Client: The target is a DUF1840 family protein from Burkholderiales.

Target sequence: MITFKSKSSPAVMMYKEHAERILELLNKSPTRGVITAAEVPTALAALEKEIELSKLHPDMDIEHHPDSTHNTDALDGDGPDLVEKQHVGFAARVYPLLEMLRTAMTDGHDVMWGI

Starting minibinder: PVFVIEKTEPLPDGNKRVTVKVIGDNGRIIRVKATVPPNWSDEKVAEQIERRLPYIEKLSADLPFPVVYLDLTGASNNN

Folding the sequences together gives this model.
Amino acid sequence: MITFKSKSSPAVMMYKEHAERILELLNKSPTRGVITAAEVPTALAALEKEIELSKLHPDMDIEHHPDSTHNTDALDGDGPDLVEKQHVGFAARVYPLLEMLRTAMTDGHDVMWGI
Amino acid sequence: PVFVIEKTEPLPDGNKRVTVKVIGDNGRIIRVKATVPPNWSDEKVAEQIERRLPYIEKLSADLPFPVVYLDLTGASNNN
Repeated sequence: MITFKSKSSPAVMMYKEHAERILELLNKSPTRGVITAAEVPTALAALEKEIELSKLHPDMDIEHHPDSTHNTDALDGDGPDLVEKQHVGFAARVYPLLEMLRTAMTDGHDVMWGI
Repeated sequence: PVFVIEKTEPLPDGNKRVTVKVIGDNGRIIRVKATVPPNWSDEKVAEQIERRLPYIEKLSADLPFPVVYLDLTGASNNN
């Protein structure tokens, strides 16, 4: 489990598997490191871009075709058209770290882990 | 899951209450208010909540903004 810390923000903890994916995107070591206040805007932009990609193509990192779950989630049963947003697990997992980065950008703080 | 340590409050009996927002792998959010010994780290609190996640998720099913109270001071029990 990896703990992210920044001044003025609640600590955010996630499993290594999830944190490693995020930190690899940012070219940072999962063992320990820092996103300095100067790096925060770039890191934030990279995560926001990745979240946007995951929303537009929720199965993109699995290489699904749109029709491979073809069973038509058409409104055949009940519960239909909400699926695409409430199960975007990557965005929900990353959001607390985004809030930490946004606060750090505003206040000029670093974000650290593995200390 | 992701654990956000939102608040830590000392209690009169010497224990503390830690408010943890738990974001599950499916994006579901559950807020846990855990009473724990004062010397537990935030990492230990999160680990003990994680061991109980199936139970916490079952208690909170069908609620949009569930809050689950746990007492972890005595028994790690309840299996």

Consultant: Every structure and binding outcome here comes from modelling the two proteins together, not from measurement.

Client: The first candidate changes the binder by I23L and E43R. How does it fare?

Consultant: Computed binding goes down. In the starting binder, Ile23 on the second strand rests against target Ala92 and Pro96, while Glu43 on the first helix hydrogen-bonds to target Thr3 and touches Met13. The candidate has no reliable placement, and neither change can be blamed alone.

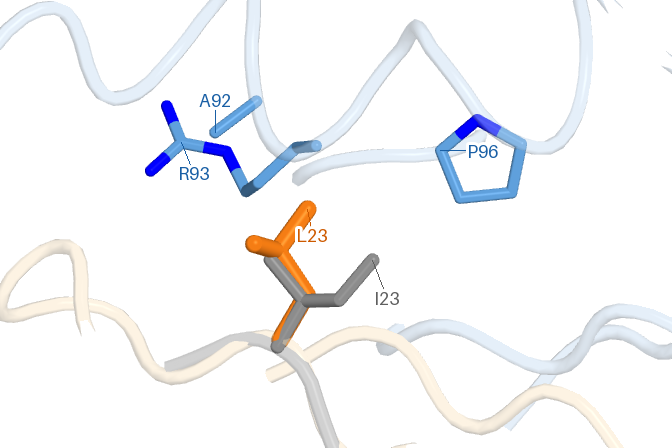
I23L overlaid on the earlier pose near target Ala92, Arg93 and Pro96, with the old side chain gray, the new one orange and target residues blue. In every panel, a dashed line is a polar contact in that particular model; the text counts only contacts that most of the models share.

Client: What about I5V with E43N?

Consultant: That pair is inferior by the score. Binder Ile5, on the first strand, makes a backbone hydrogen bond with target Ala11 and lies against Met13. Both replacements are shorter and may reach the target less well, but the modelled complex is too uncertain to tell.

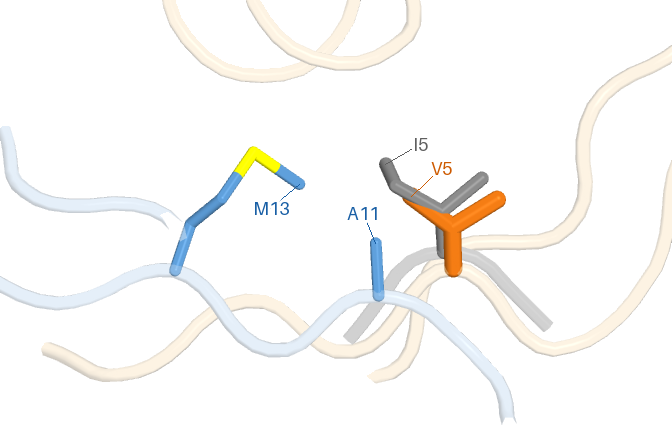
I5V beside target Ala11 and Met13.

Client: And I23T alone?

Consultant: The modelled interaction gets much weaker, with no dependable pose. Threonine keeps isoleucine's branching but is smaller and carries a hydroxyl, which probably suits the nonpolar patch at target Ala92 and Pro96 poorly.

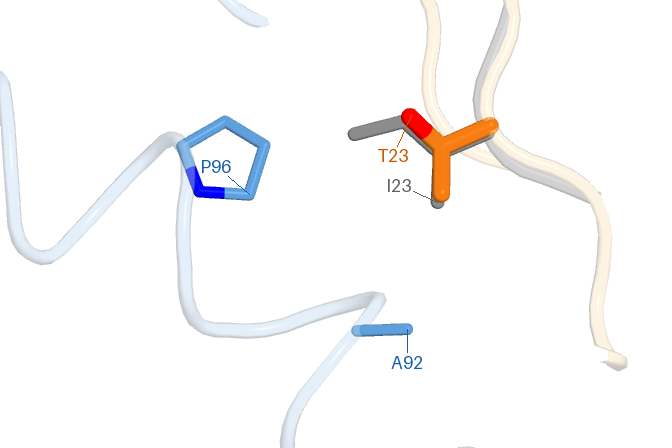
I23T with target Ala92 and Pro96.

Client: What does V2L do?

Consultant: It is expected to hurt. Binder Val2, on the first strand, nestles against target Met14 and Arg93. Leucine is longer and branches farther out, so it may not fit there, though its contacts cannot be assigned.

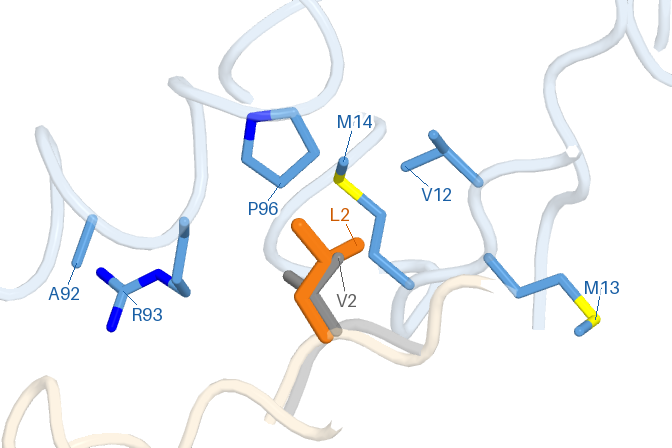
V2L overlaid on the earlier pose, among target Val12, Met13, Met14, Ala92, Arg93 and Pro96.

Client: And V2I at the same position?

Consultant: Computed binding falls here too, and the placement is again unclear. Isoleucine branches next to the backbone as valine does, so the two results together suggest that extra bulk is the problem.

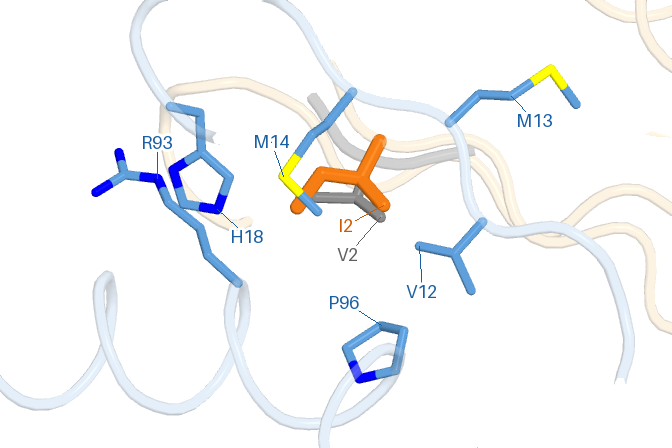
V2I among target Val12, Met13, Met14, His18, Arg93 and Pro96.

Client: How do D25S and N26T compare?

Consultant: They are inferior by the score, so the start remains the working design. In this binder loop, Asp25 only grazes target His18, Gly89 and Arg93, and Asn26 has no lasting contact. Losing a negative charge near Arg93 might matter, but with paired changes and no trustworthy pose, that is conjecture.

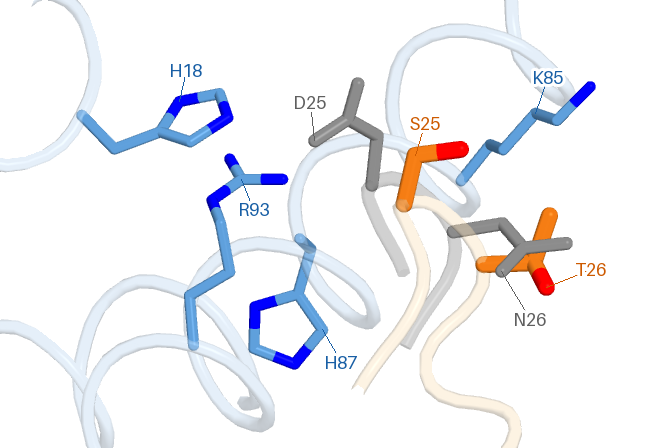
D25S and N26T with target His18, Lys85, His87 and Arg93.

Client: What happens with I5L?

Consultant: Computed binding goes up, and this becomes the working design. Like isoleucine, binder Leu5 bonds through its backbone to target Ala11 and touches Met13, while binder Phe3 loses its packing against Met13. Leucine's shape may sit more comfortably, but the contacts do not explain the gain.

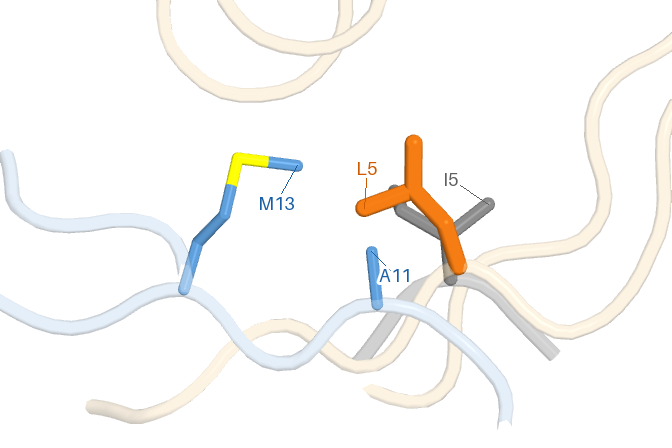
I5L beside target Ala11 and Met13.

Client: And E50D?

Consultant: The modelled interaction gets stronger, so the change is kept. On the binder's first helix, Glu50 lies against target Tyr15 and hydrogen-bonds to it. Asp50 does both and also meets target Met1, while binder Phe3 regains its packing with Met13. The shorter acid seems to allow a snugger fit.

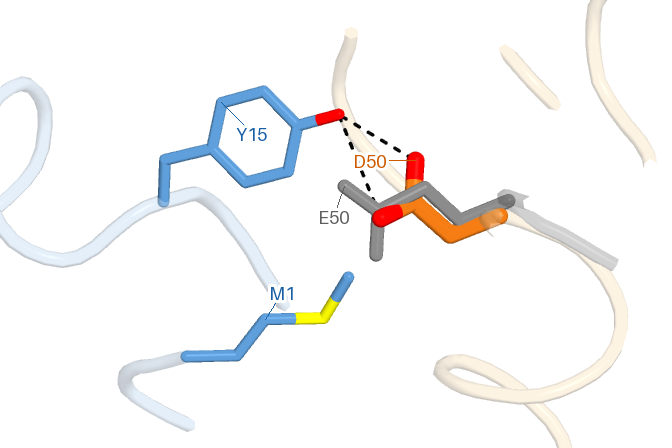
E50D with target Met1 and Tyr15.

Client: What comes of A46V?

Consultant: Computed binding is about level, and alanine stays. On the same helix, Val46 adds target Met1 to alanine's contact with Met13. Binder Glu43 picks up contact with Met13 but loses its hydrogen bond to target Thr3, so the effects may cancel.

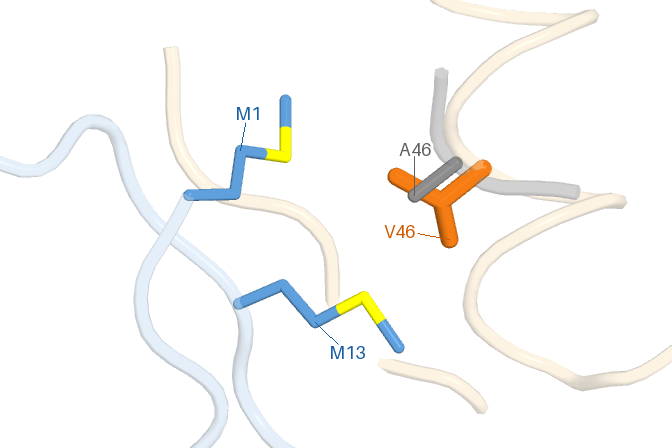
A46V with target Met1 and Met13.

Client: How about V4I with G27F?

Consultant: The pair is roughly equal by the score and is not adopted. On the first strand, Ile4 keeps valine's contacts with target Pro10 and Pro96 but loses Val12. On the third, Gly27 only skims target Val88 and Ala92, whereas Phe27 covers both, plus Ala91 and Tyr95. Binder Asp25 also settles against target Gly89, but binder Ile23 leaves Ala92 and Pro96. New packing apparently just replaces old.

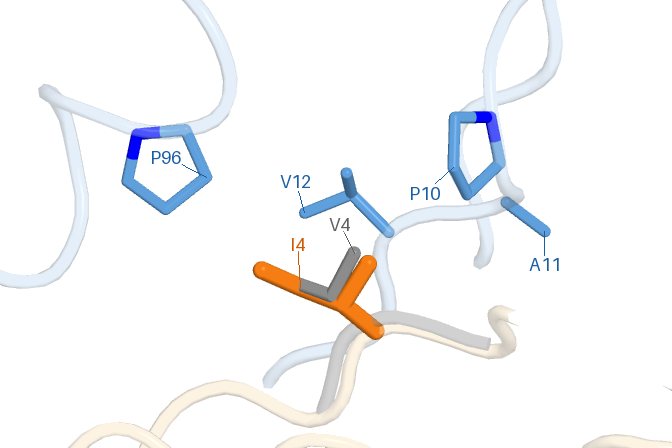
V4I among target Pro10, Ala11, Val12 and Pro96.

Client: And G27L with D50M?

Consultant: Computed binding drops sharply. Binder Leu27 rests on target Val88, but the backbone hydrogen bond that the working design's Asp25 makes with target Gly89 disappears. Binder Met50 keeps target Met1 while losing both the packing and the hydrogen bond with Tyr15. Either loss could matter, and added contact between binder Glu43 and target Met13 does not make up the difference.

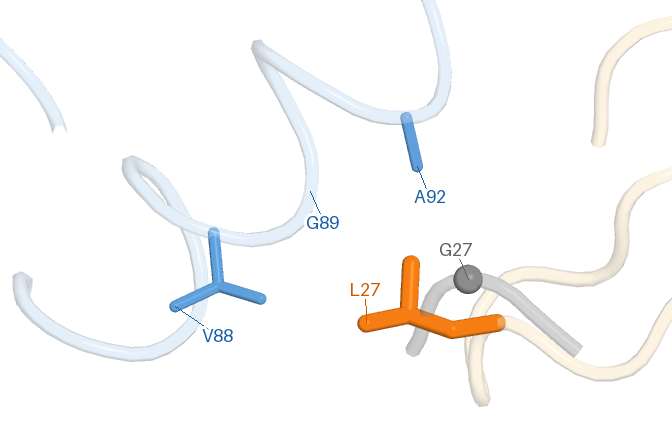
G27L near target Val88, Gly89 and Ala92.

Client: What does L5I give?

Consultant: The modelled interaction weakens, so Leu5 stays. Isoleucine keeps the backbone bond and the Met13 contact, and even adds packing against target Ala11. Elsewhere, binder Glu43 gains Met13, but Asp25 loses its bond to target Gly89 and Asp50 leaves target Met1. Branching at position 5 may affect how the whole binder sits.

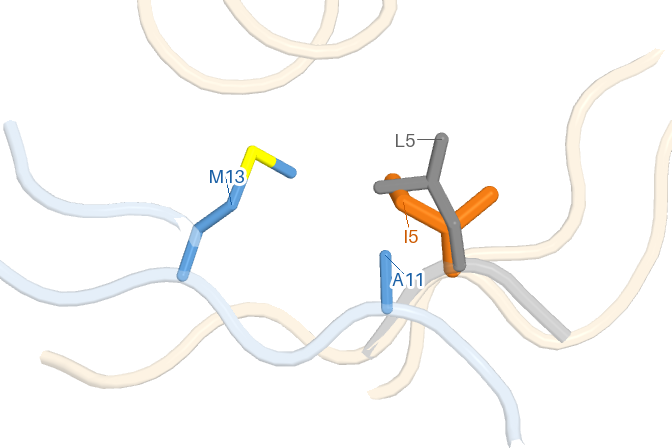
L5I beside target Ala11 and Met13.

Client: What about K21R and T35I?

Consultant: They are expected to make little difference and are not kept. Binder Lys21, on the second strand, brushes target Glu99, while arginine finds no steady partner. Position 35, on the third strand, has none either way. Binder Asp42 and Ala46 gain target Met13 and Met1 respectively as Leu5 and Asp50 lose them, which looks like an even exchange.

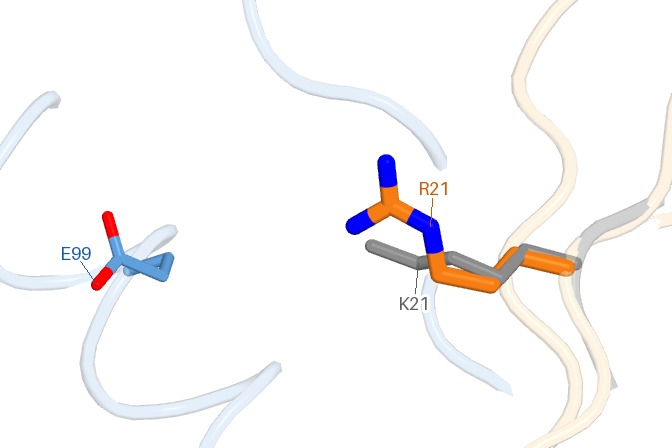
K21R with target Glu99.

Client: And I23V with D62G?

Consultant: This candidate is superior by the score, and both changes enter the working design. Binder Val23 keeps target Ala92 but gives up Pro96, and loop position 62 has no stable target contact before or after. Binder Lys21 gains a salt bridge with target Glu99, and Ala46 replaces Asp50 against target Met1. Neither change can be credited alone. Still, valine is about threonine's size, which hints that polarity was the trouble with I23T.

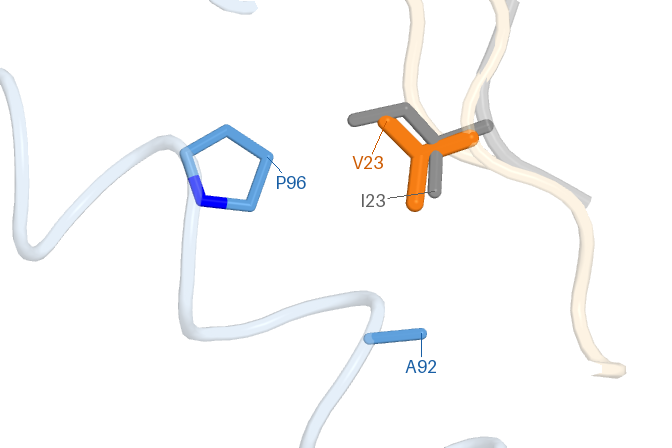
I23V with target Ala92 and Pro96.

Client: How do F3Y and E47Y fare?

Consultant: Computed binding hardly moves, so neither is carried forward. On the first strand, Tyr3 keeps phenylalanine's contact with target Met1 and its backbone bond to Met13, but no longer packs against Met13. On the helix, Glu47 just reaches Met1, and Tyr47 makes no persistent contact. Binder Asp50 takes back the Met1 contact from Ala46.

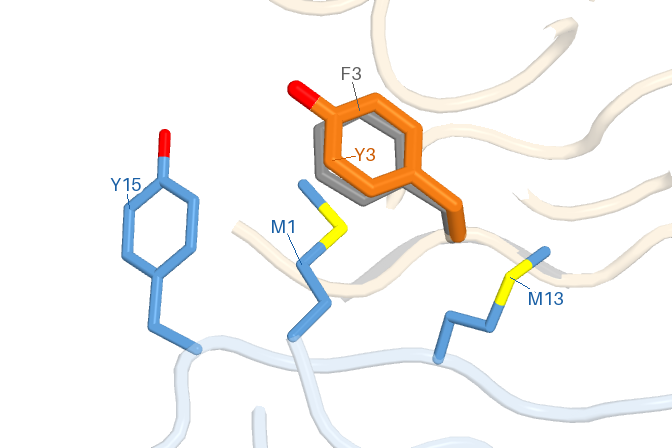
F3Y near target Met1, Met13 and Tyr15.

Client: And E6L?

Consultant: The modelled interaction is essentially unchanged, and Glu6 stays. This first-strand glutamate only skirts target Pro10. Leucine lies against that nonpolar ring, and binder Val23 reaches target Pro96, yet the extra packing brings no clear predicted benefit.

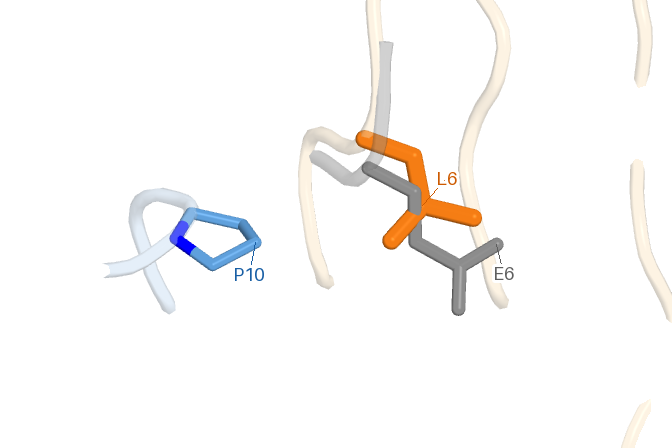
E6L beside target Pro10.

Client: Which design is best overall?

Consultant: The one carrying I5L, I23V, E50D and D62G. It is far superior to the start by the score, and its interface is predicted with confidence.

Its sequence: PVFVLEKTEPLPDGNKRVTVKVVGDNGRIIRVKATVPPNWSDEKVAEQIDRRLPYIEKLSAGLPFPVVYLDLTGASNNN

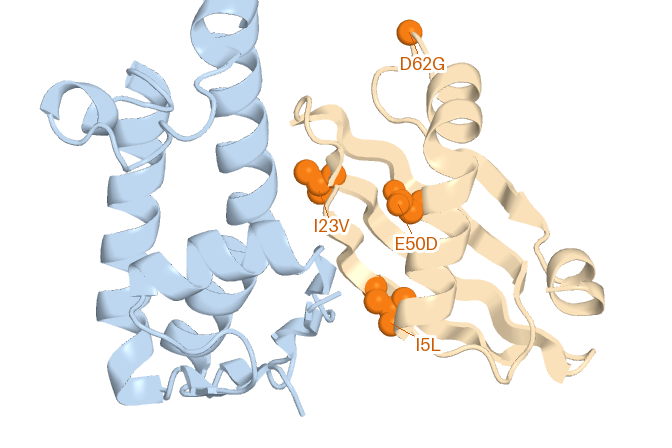
The whole final complex, with the target pale blue, the binder pale orange and the side chains that differ from the start as orange spheres.

Client: So what does this target want from a binder?

Consultant: The predictions favor a first strand that pairs with the target's own, through backbone bonds from binder Phe3 to Met13 and Leu5 to Ala11. Side-chain shape matters along it: leucine is preferred over isoleucine at position 5, and compact valine at position 2, against target Arg93 and Pro96. Binder Val4 covers target Pro10, Val12 and Pro96.

Facing the target's helix, they favor a nonpolar residue such as valine at binder position 23, against Ala92. Charged residues flank it in the best model: binder Lys21 forms a salt bridge with target Glu99, and Asp25 forms one with Arg93 while bonding to the Gly89 backbone. On the binder's helix, a short acid at position 50 suits target Tyr15, Glu43 hydrogen-bonds to target Thr3, and alanine at 46 suffices against Met1 and Met13.

The predictions argue against extra bulk at binder position 2 and polar threonine at 23. Replacing the acids at 25, 43 or 50 with nonacidic residues also looks risky, though that evidence comes only from paired changes. Larger nonpolar side chains at 6, 27 and 46 add contacts, but in these candidates they do not raise computed binding.